Q: The target is the antibiotic biosynthesis monooxygenase from Sphingomonadales, possibly one domain of it, and the binder is an antibody Fv. Every structure here is computed, and every effect is read from a structure prediction model's interface score, with no experiment to confirm it. Residues are numbered sequentially along each chain, not by an antibody scheme.
Target sequence: MIRSARWIELVACPGRERDVAAFLIDALPVAQRDEGVRCWFGIRLDHSTFAIFYAFDSGEVGEAQFSAAFAEVLKDRSGSLLSQEPKIRSADVLAAKLREGD
Starting binder, heavy and light chains: VH: QVQLVQSGAEVKKPGASVKVSCKASGYTSTKSLTNWVRQAPGQGLEWIGVIFHKSGSTWLDQKFKDRVTITVDKSTSTAYMELSSLRSEDTAVYYCARSELSNLELDYWGQGTLVTVSS VL: EIVLTQSPATLSLSPGERATLSCRASESFENRLFIYLNWFQQKPGQPPKLLIHAASTLQSGVPSRFSGSGSGTDFTLTISSLEPEDFAVYFCQQRILLLSTFGGGTKVEIK

Structure prediction before any mutation:
């Protein structure tokens, strides 16, 4: 049962928007290898603002692992790829619907 | 120049645990990562996982996440990998490999630690 | 999932001959910023050594007889004229951020 989620907000440096988009696209295979990740979205909110939203079962060890790994790599890119440090928010999932067989 | 020295060979019975150490000497950095890779006799390389030295955060391959614990002692520049519930197919040489956050490549490798699991 | 398939499994050649080693990825790497295809050399009793970074860039101290090429899904390591020290196992590696996946290896051995 999906019970937890993470929201990671990313603000690209001017002129680096395509690179942030590429990062999100390139990160998908990593998320696909984590069985605890029930859904994962690389999101573009506007010209310079992006997000990663992902959800997992409560108590999955992988949730800390996935969040921490991305955060560490992205933080090292602040000032060159991102204009600010990633903002990470934890959430409890109150309701979820995923279609089967997709 | 970084040199990585691993603990010595181990012989274990099925069901036991093993803890391999990897100590760095020379230049070290808080932005360093230690990767663990194993190689069964006559076979290819299998990535196990990585630890970030500064935060202690880890990322483990799904195959190993229930049996492997990776830690780091920042004061001694020593990383550890513990594999539990050993099986005969865990017989392998276990390598540590150092990377940096800036490029993430596996630039420096330890000498390897042979772990033999036999009944 | 990404799978790296190396061929041939074994390449039997004599010193002075050209070696051509193939690595095929199950997904394309073309125009990716954070996905790399690397080559490692491993001699008996030694750890792997990074030989080529990002498909074609030789690591420092690697002899010029080594070269890498390819893009998308098909990558090649070439040794233009084999020296005795080049008889080893060669692995391709895909690195996606922190995640490493290795091919099965190609053993280059004396004919």
């Amino acid at each position: 049962m999906i019970r937890s989620a993470r929201w990671i907000e990313l603000v690209a440096c001017p002129g680096r928007e395509r690179d942030v988009a590429a990062f999100l696209i390139d990160a998908l295979p990593v998320a696909q290898r984590d069985e605890g990740v029930r859904c994962w979205f690389g999101i573009r909110l506007d010209h310079s603002t992006f997000a990663i939203f992902y959800a997992f079962d409560s108590g999955e060890v992988g949730e800390a692992q996935f969040s921490a790994a991305f955060a560490e790599v992205l933080k090292d890119r602040s000032g060159s790829l991102l204009s600010q440090e990633p903002k990470i928010r934890s959430a409890d999932v109150l309701a979820a619907k995923l279609r089967e067989g997709d | 120049q970084v040199q990585l020295v691993q603990s010595g060979a181990e012989v274990k019975k099925p069901g036991a645990s093993v803890k391999v150490s990897c100590k760095a000497s020379g230049y070290t950095s808080t932005k360093s990562l230690t990767n663990w890779v194993r190689q069964a006799p006559g076979q290819g390389l299998e990535w196990i996982g990585v630890i970030f030295h500064k935060s202690g955060s880890t990322w483990l391959d799904q195959k190993f996440k229930d049996r492997v614990t990776i830690t780091v002692d920042k004061s001694t520049s020593t990383a550890y990998m513990e594999l539990s519930s050993l099986r005969s197919e865990d017989t392998a040489v276990y390598y540590c490999a150092r990377s940096e956050l800036s490029n993430l490549e596996l630039d420096y490798w330890g000498q390897g630690t042979l772990v033999t699991v036999s009944s | 999932e990404i799978v790296l398939t190396q061929s041939p499994a074994t390449l039997s050649l004599s010193p002075g001959e050209r070696a051509t080693l193939s690595c095929r990825a199950s997904e394309s790497f073309e125009n990716r910023l954070f996905i790399y295809l690397n080559w490692f050399q491993q001699k008996p009793g030694q750890p792997p050594k990074l030989l080529i970074h990002a498909a074609s860039t030789l690591q420092s101290g690697v002899p010029s007889r080594f070269s890498g090429s390819g893009s998308g899904t098909d990558f090649t390591l070439t040794i233009s004229s084999l020296e005795p020290e080049d008889f080893a196992v060669y692995f391709c590696q895909q690195r996606i951020l922190l995640l490493s996946t290795f091919g099965g290896g190609t053993k280059v051995e004396i004919k």
Take that binder as the baseline. What happens with heavy-chain W59Y in CDR-H2 and L101K in CDR-H3?

A: This mutant scores below the baseline, so the starting binder stays. Heavy-chain W59 packs against target V30, Q65, F66 and A69, and Y59 keeps only V30 and Q65. L101 packs on target V73 and D76 and makes a backbone hydrogen bond to R77; K101 holds no steady contact. The salt bridge from heavy-chain K31 to target D76 also disappears. A likely reason is that lysine's charge is a poor substitute for a nonpolar side chain beside V73, though the pair doesn't separate the two effects.

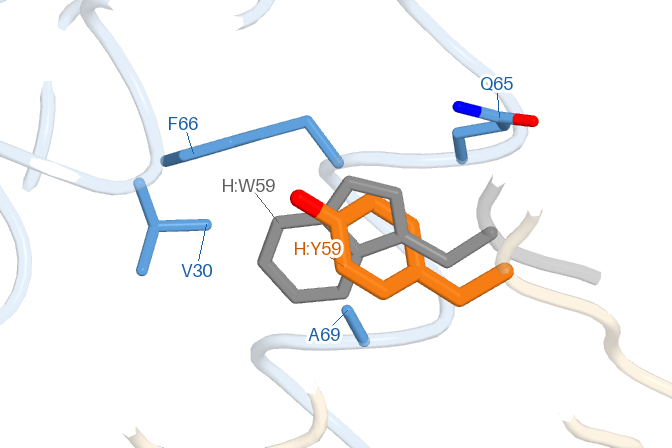
Heavy-chain W59Y, with the old side chain in gray, the new one in orange and target residues V30, Q65, F66 and A69 in blue. Dashes in these pictures mark polar contacts in a single prediction; the description keeps to bonds found in a majority of the models.

Q: Keep W59Y, leave L101 alone, and add light-chain I35L in CDR-L1?

A: The combination is expected to hurt, and the baseline doesn't change. Here Y59 packs only on target V30, although its side chain gains a hydrogen bond to that residue's backbone. Light-chain I35 packs on target D26, while L35 hardly reaches it. Nearby, light-chain F34 loses A22. Leucine and isoleucine are equally greasy and alike in size, so the difference probably lies in shape, but the shrunken contact at position 59 may matter as much.

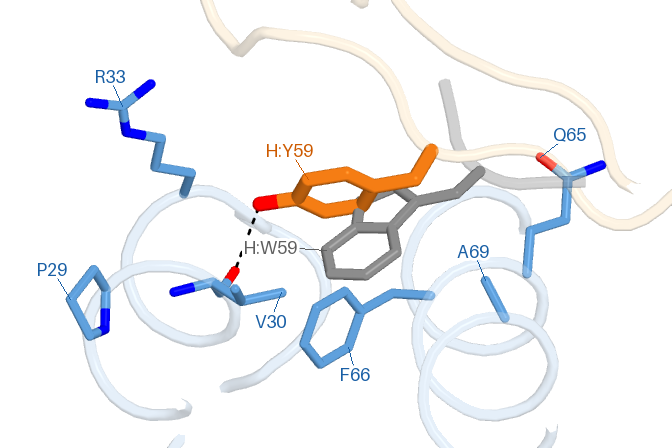
Heavy-chain W59Y beside target residues P29, V30, R33, Q65, F66 and A69.

Q: And W59Y with heavy-chain L101M?

A: This one is predicted to bind more tightly than the baseline, and it becomes the new baseline. Y59 packs on target V30, Q65 and A69, giving up only F66. M101 keeps everything L101 has, including the backbone hydrogen bond to R77, and adds packing on E72. Methionine's longer nonpolar chain plausibly explains the added reach. Tyrosine at 59 is evidently acceptable in this setting, though the pair doesn't show which replacement brings the gain.

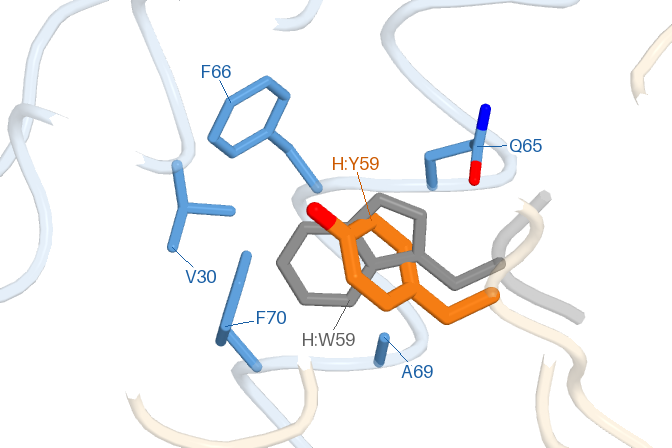
Heavy-chain W59Y beside target residues V30, Q65, A69, F66 and F70.

Q: Now two CDR-H2 replacements, heavy-chain S55Q and Y59G?

A: The mutant scores far below the baseline, which stands. S55 hydrogen-bonds to target E72, and Y59 packs on V30, Q65 and A69. With both replaced, the model can't place either new residue reliably against the target. Glycine has no side chain to fill the space tyrosine occupies, which probably accounts for part of the loss; the share due to glutamine is unknown.

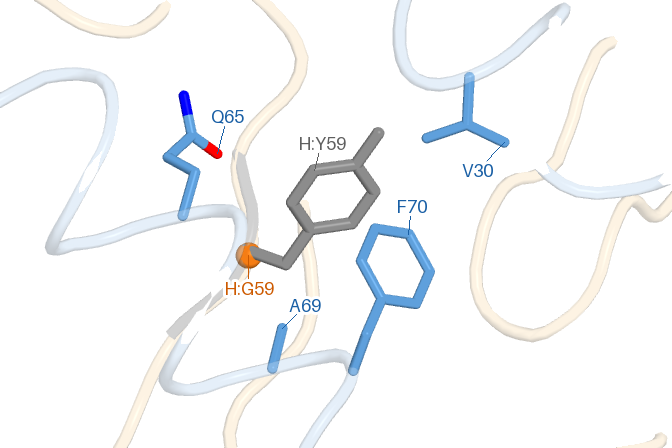
Heavy-chain Y59G, laid onto the earlier design's pose, with target residues V30, Q65, A69 and F70.

Q: What about heavy-chain S55A, together with L104F in CDR-H3?

A: That pair is predicted to stabilize the complex, and it is carried forward as the baseline. A55 loses the hydrogen bond to target E72 and only grazes it. F104, however, packs on target V73, where L104 makes slight contact; a larger aromatic ring offers more nonpolar surface there, a plausible source of the gain. The side chain of Y59 also picks up a hydrogen bond to the backbone of V30. There are costs: M101 no longer packs on V73, and heavy-chain K54 comes close to target K75, like charge facing like.

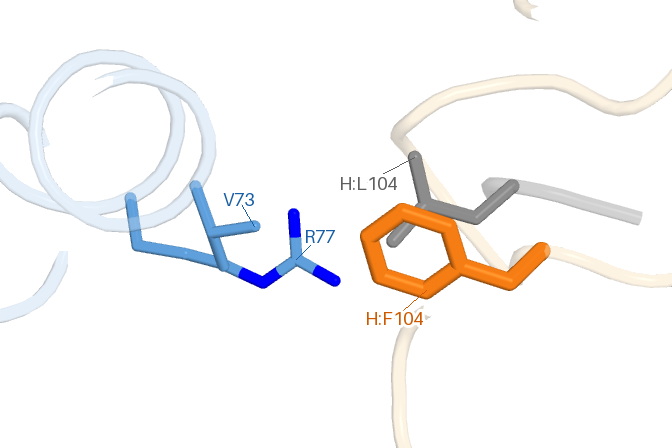
Heavy-chain L104F beside target residues V73 and R77.

Q: Turn to CDR-L1: light-chain L33V and F34Y?

A: The score is essentially level with the baseline, so neither replacement is kept. V33 still packs on target A22, and Y34 still packs on A22, F23 and D26. Both residues retain their backbone hydrogen bonds to D26. The likely reason is that valine remains nonpolar and tyrosine remains aromatic, so the character of this patch survives.

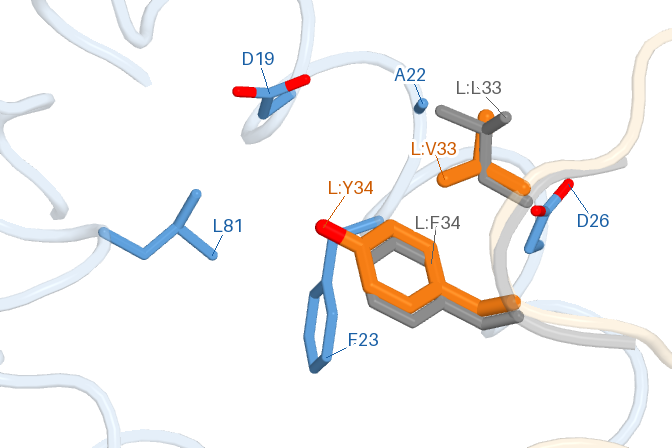
Light-chain L33V and F34Y beside target residues D19, A22, F23, D26 and L81.

Q: Four at once: heavy-chain F52Y, Y59W and M101I, with light-chain L33E?

A: This mutant is predicted to destabilize the complex severely, and the baseline holds. The whole binder shifts on the target. Y52 trades E72 and V73 for A68, W59 loses Q65 and F66, and I101 loses D76 and its backbone hydrogen bond to R77. E33 forms salt bridges with target R16 and R77, but in the shifted pose. One possible cause is that glutamate's negative charge suits a position near target D26 badly. With four replacements together, that remains a guess.

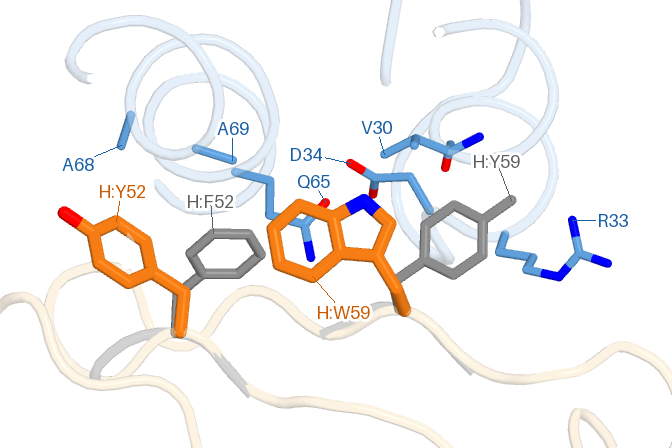
Heavy-chain Y59W and F52Y, with the old binder laid onto the new pose, beside target residues V30, R33, D34, Q65, A68 and A69.

Q: Light-chain I35K in CDR-L1 and L97Y in CDR-L3?

A: The score falls far below the baseline, which is unchanged. I35 packs on target D26, and L97 sits against F23, A27 and V30. Neither K35 nor Y97 gets a dependable placement, so even the opposite charges of lysine and D26 yield no reliable contact. Tyrosine is bulkier and more polar than leucine, which may suit L97's nonpolar neighbors poorly, but the two effects can't be separated.

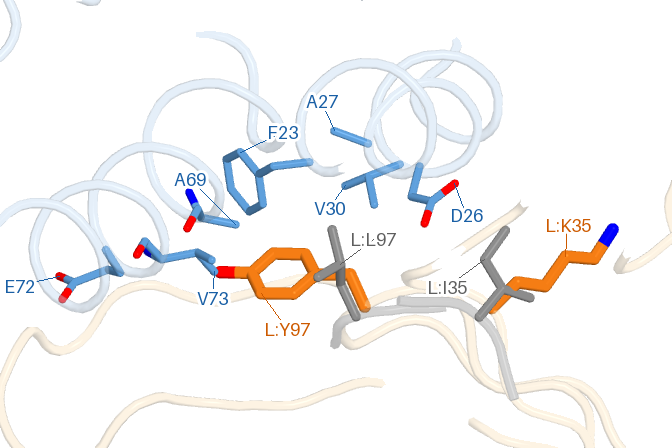
Light-chain L97Y and I35K, laid onto the earlier design's pose, beside target residues F23, D26, A27, V30, A69, E72 and V73.

Q: Another set of four: heavy-chain T34I in CDR-H1, light-chain N31G and Y36P in CDR-L1, and light-chain T101D in CDR-L3?

A: The set is expected to help, and all four replacements enter the baseline. Only position 101 touches the target directly: T101 has a hydrogen bond to R33, and D101 has a salt bridge to it. Pairing opposite charges is the likeliest contributor. The other three sites have no steady target contact before or after, so any effect they have would be indirect and can't be read from the contacts. Elsewhere, K54 moves out of K75's range, while light-chain L33 loses its backbone hydrogen bond to D26.

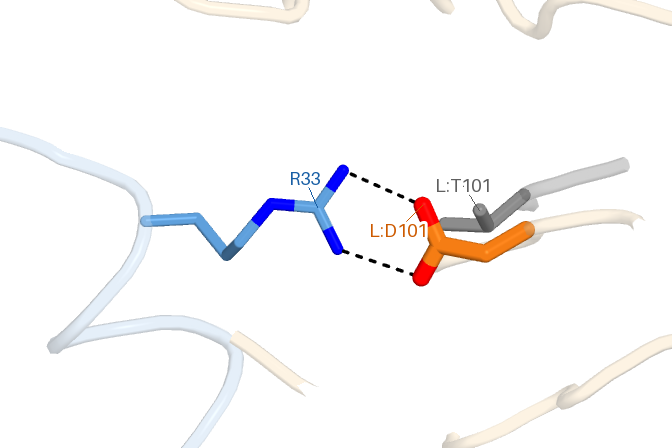
Light-chain T101D beside target residue R33.

Q: Heavy-chain Y59N with light-chain L99Y, in CDR-H2 and CDR-L3?

A: Together they are predicted to bind much more weakly, and the baseline remains. Y59 now packs on target V30, Q65, F66 and A69, and its side chain hydrogen-bonds to the backbones of V30 and D34. N59 barely brushes Q65 and A69. Y99 keeps V30 and R33 but loses P29. Asparagine is small and polar with no ring, a probable reason for the lost packing, though L99Y may share the blame.

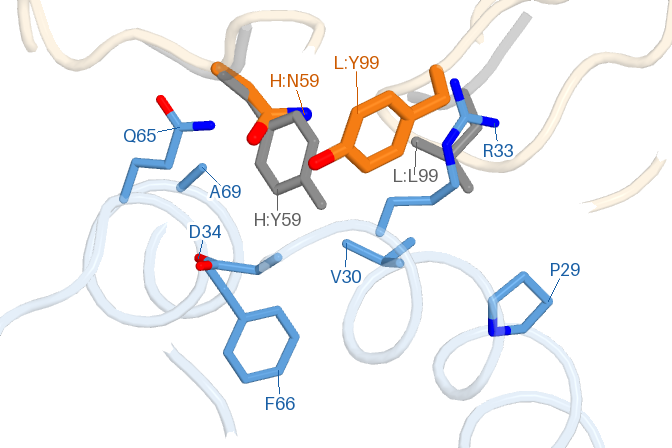
Heavy-chain Y59N and light-chain L99Y beside target residues P29, V30, R33, D34, Q65, F66 and A69.

Q: Heavy-chain F52V, S57F and T58N, all in CDR-H2, plus light-chain L99F?

A: The mutant lands far below the baseline, so nothing is adopted. F52 packs on target A69, E72 and V73, and L99 on P29, V30 and R33, whereas S57 and T58 make only light contact. None of the four new residues is placed with confidence. Valine is much smaller than phenylalanine and may leave the surface around A69 poorly covered, but no single replacement can be held responsible.

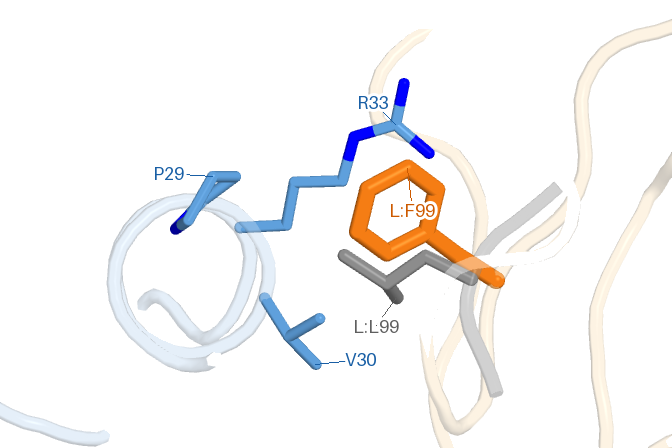
Light-chain L99F beside target residues P29, V30 and R33.

Q: Heavy-chain S57G and Y59F, with light-chain L97V and L98K?

A: A large loss is predicted here too, and the baseline stays. The model settles on no reliable position for any of the four. F59 keeps tyrosine's ring but lacks the hydroxyl, so it can't supply the side-chain hydrogen bonds to V30 and D34. V97 is smaller than the leucine that packs on F23, D26 and V30, and K98 puts a charge where leucine lies near V30, A69 and V73. Any of these could contribute; the mutant doesn't say which dominates.

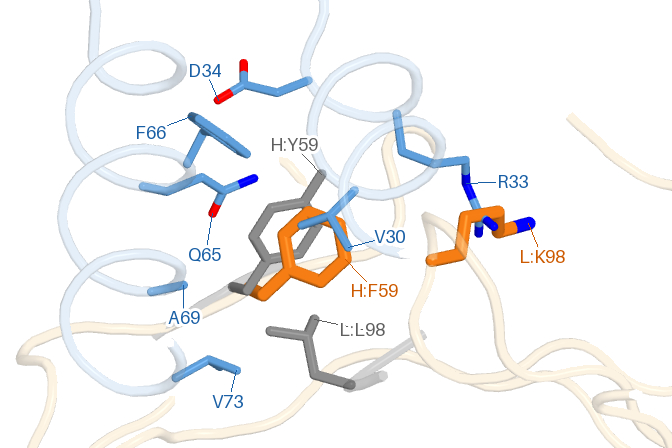
Heavy-chain Y59F and light-chain L98K, laid onto the earlier design's pose, beside target residues V30, R33, D34, Q65, F66, A69 and V73.

Q: Two neighbors in CDR-L3: light-chain L98H and L99M?

A: This pair scores far below the baseline, which is retained. The contacts at the two sites don't show why: H98 packs on target V73 more firmly than L98 does, and M99 keeps P29, V30 and R33. The visible losses are elsewhere, in the side-chain hydrogen bonds from heavy-chain Y59 to the backbone of D34 and from Q62 to the backbone of R33. These look modest beside so large a drop.

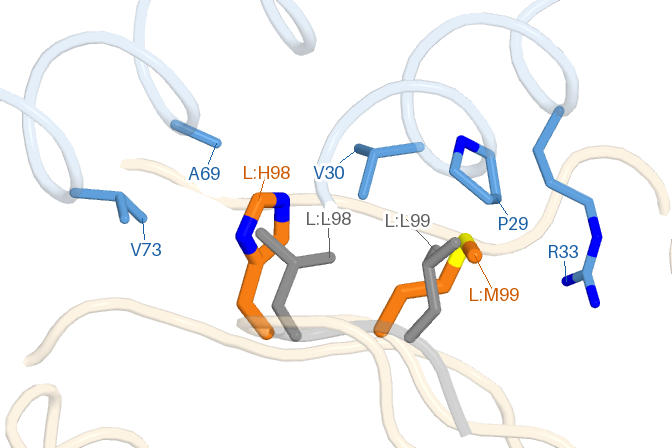
Light-chain L99M and L98H beside target residues P29, V30, R33, A69 and V73.

Q: Heavy-chain M101I with light-chain L33K?

A: No real change is predicted, and the baseline is kept. I101 holds E72, D76 and the backbone hydrogen bond to R77, and adds V73. K33 exchanges packing on target R18, D19 and A22 for a salt bridge with D19. That attraction between opposite charges plausibly offsets the lost nonpolar contact.

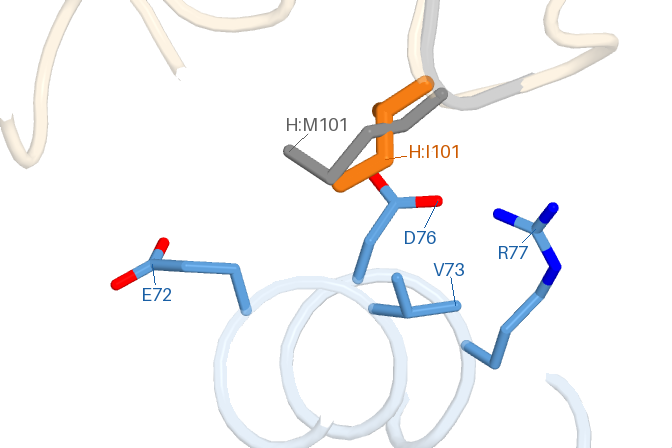
Heavy-chain M101I beside target residues E72, V73, D76 and R77.

Q: Heavy-chain S102A in CDR-H3 and light-chain L99F?

A: The pair is expected to hurt badly, leaving the baseline in place. S102 only skims D76 and R77, and A102 still skims R77. F99 keeps V30 and R33 but gives up P29, while Y59 loses its hydrogen bond to D34's backbone. Phenylalanine's bulk may fit less well than leucine here, but the contacts explain only part of the drop.

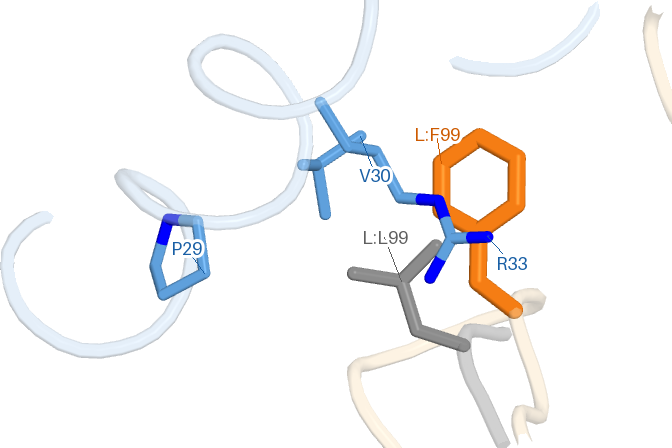
Light-chain L99F beside target residues P29, V30 and R33.

Q: Heavy-chain A55Y and Y59M, both in CDR-H2?

A: The mutant is predicted to be much the weaker binder, and the baseline is unchanged. Y55 still packs on E72, as A55 does. M59 holds V30 and gains R33, but loses Q65, F66, A69 and both side-chain hydrogen bonds. Methionine is nonpolar yet has neither ring nor hydroxyl, a probable part of the problem; the effect of A55Y isn't isolated.

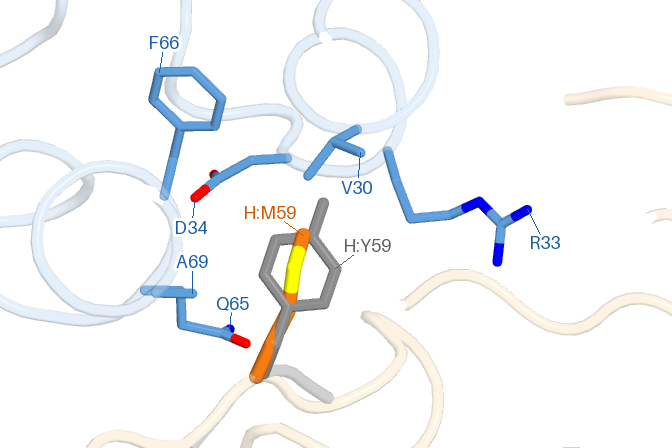
Heavy-chain Y59M beside target residues V30, R33, D34, Q65, F66 and A69.

Q: Which design stands best overall?

A: The one carrying heavy-chain T34I, S55A, W59Y, L101M and L104F with light-chain N31G, Y36P and T101D. It scores far above the starting binder, and its interface is modelled with confidence.
Final design: VH: QVQLVQSGAEVKKPGASVKVSCKASGYTSTKSLINWVRQAPGQGLEWIGVIFHKAGSTYLDQKFKDRVTITVDKSTSTAYMELSSLRSEDTAVYYCARSEMSNFELDYWGQGTLVTVSS VL: EIVLTQSPATLSLSPGERATLSCRASESFEGRLFIPLNWFQQKPGQPPKLLIHAASTLQSGVPSRFSGSGSGTDFTLTISSLEPEDFAVYFCQQRILLLSDFGGGTKVEIK

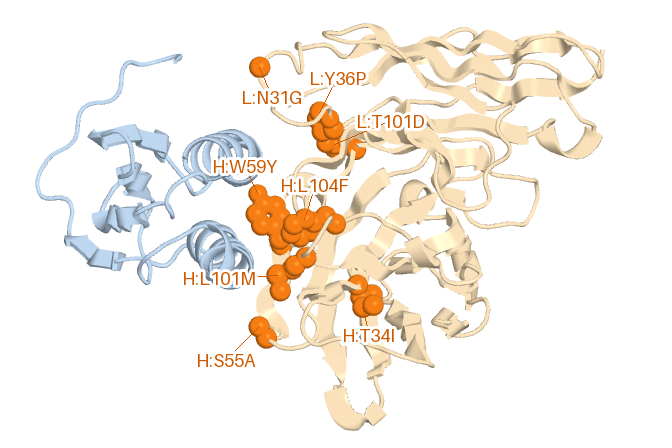
The whole final complex, with the target in pale blue, the binder in pale orange and the side chains that differ from the start as orange spheres.

Q: What, then, does this target want from a binder?

A: The predictions favor tyrosine at heavy-chain 59, combining a ring against V30, Q65, F66 and A69 with a hydroxyl for hydrogen bonding. Glycine, asparagine, phenylalanine and methionine all appear in much weaker mutants, always with other replacements. Heavy-chain 101 wants an uncharged, nonpolar chain: methionine serves, isoleucine looks equivalent in one pairing, and lysine is best avoided. Phenylalanine suits heavy-chain 52 and 104, near V73. Small alanine is acceptable at 55.

On the light chain, aspartate at 101 answers target R33. Leucine is the safest choice at 97, 98 and 99, since every mutant that changes them does much worse, though none tests one alone. Isoleucine is best kept at 35. Position 33 is more forgiving: valine and lysine are tolerated, but glutamate comes with a shifted pose. Position 34 accepts either phenylalanine or tyrosine. Above all, avoid trading away nonpolar packing around V30 and A69 for charge or for small side chains.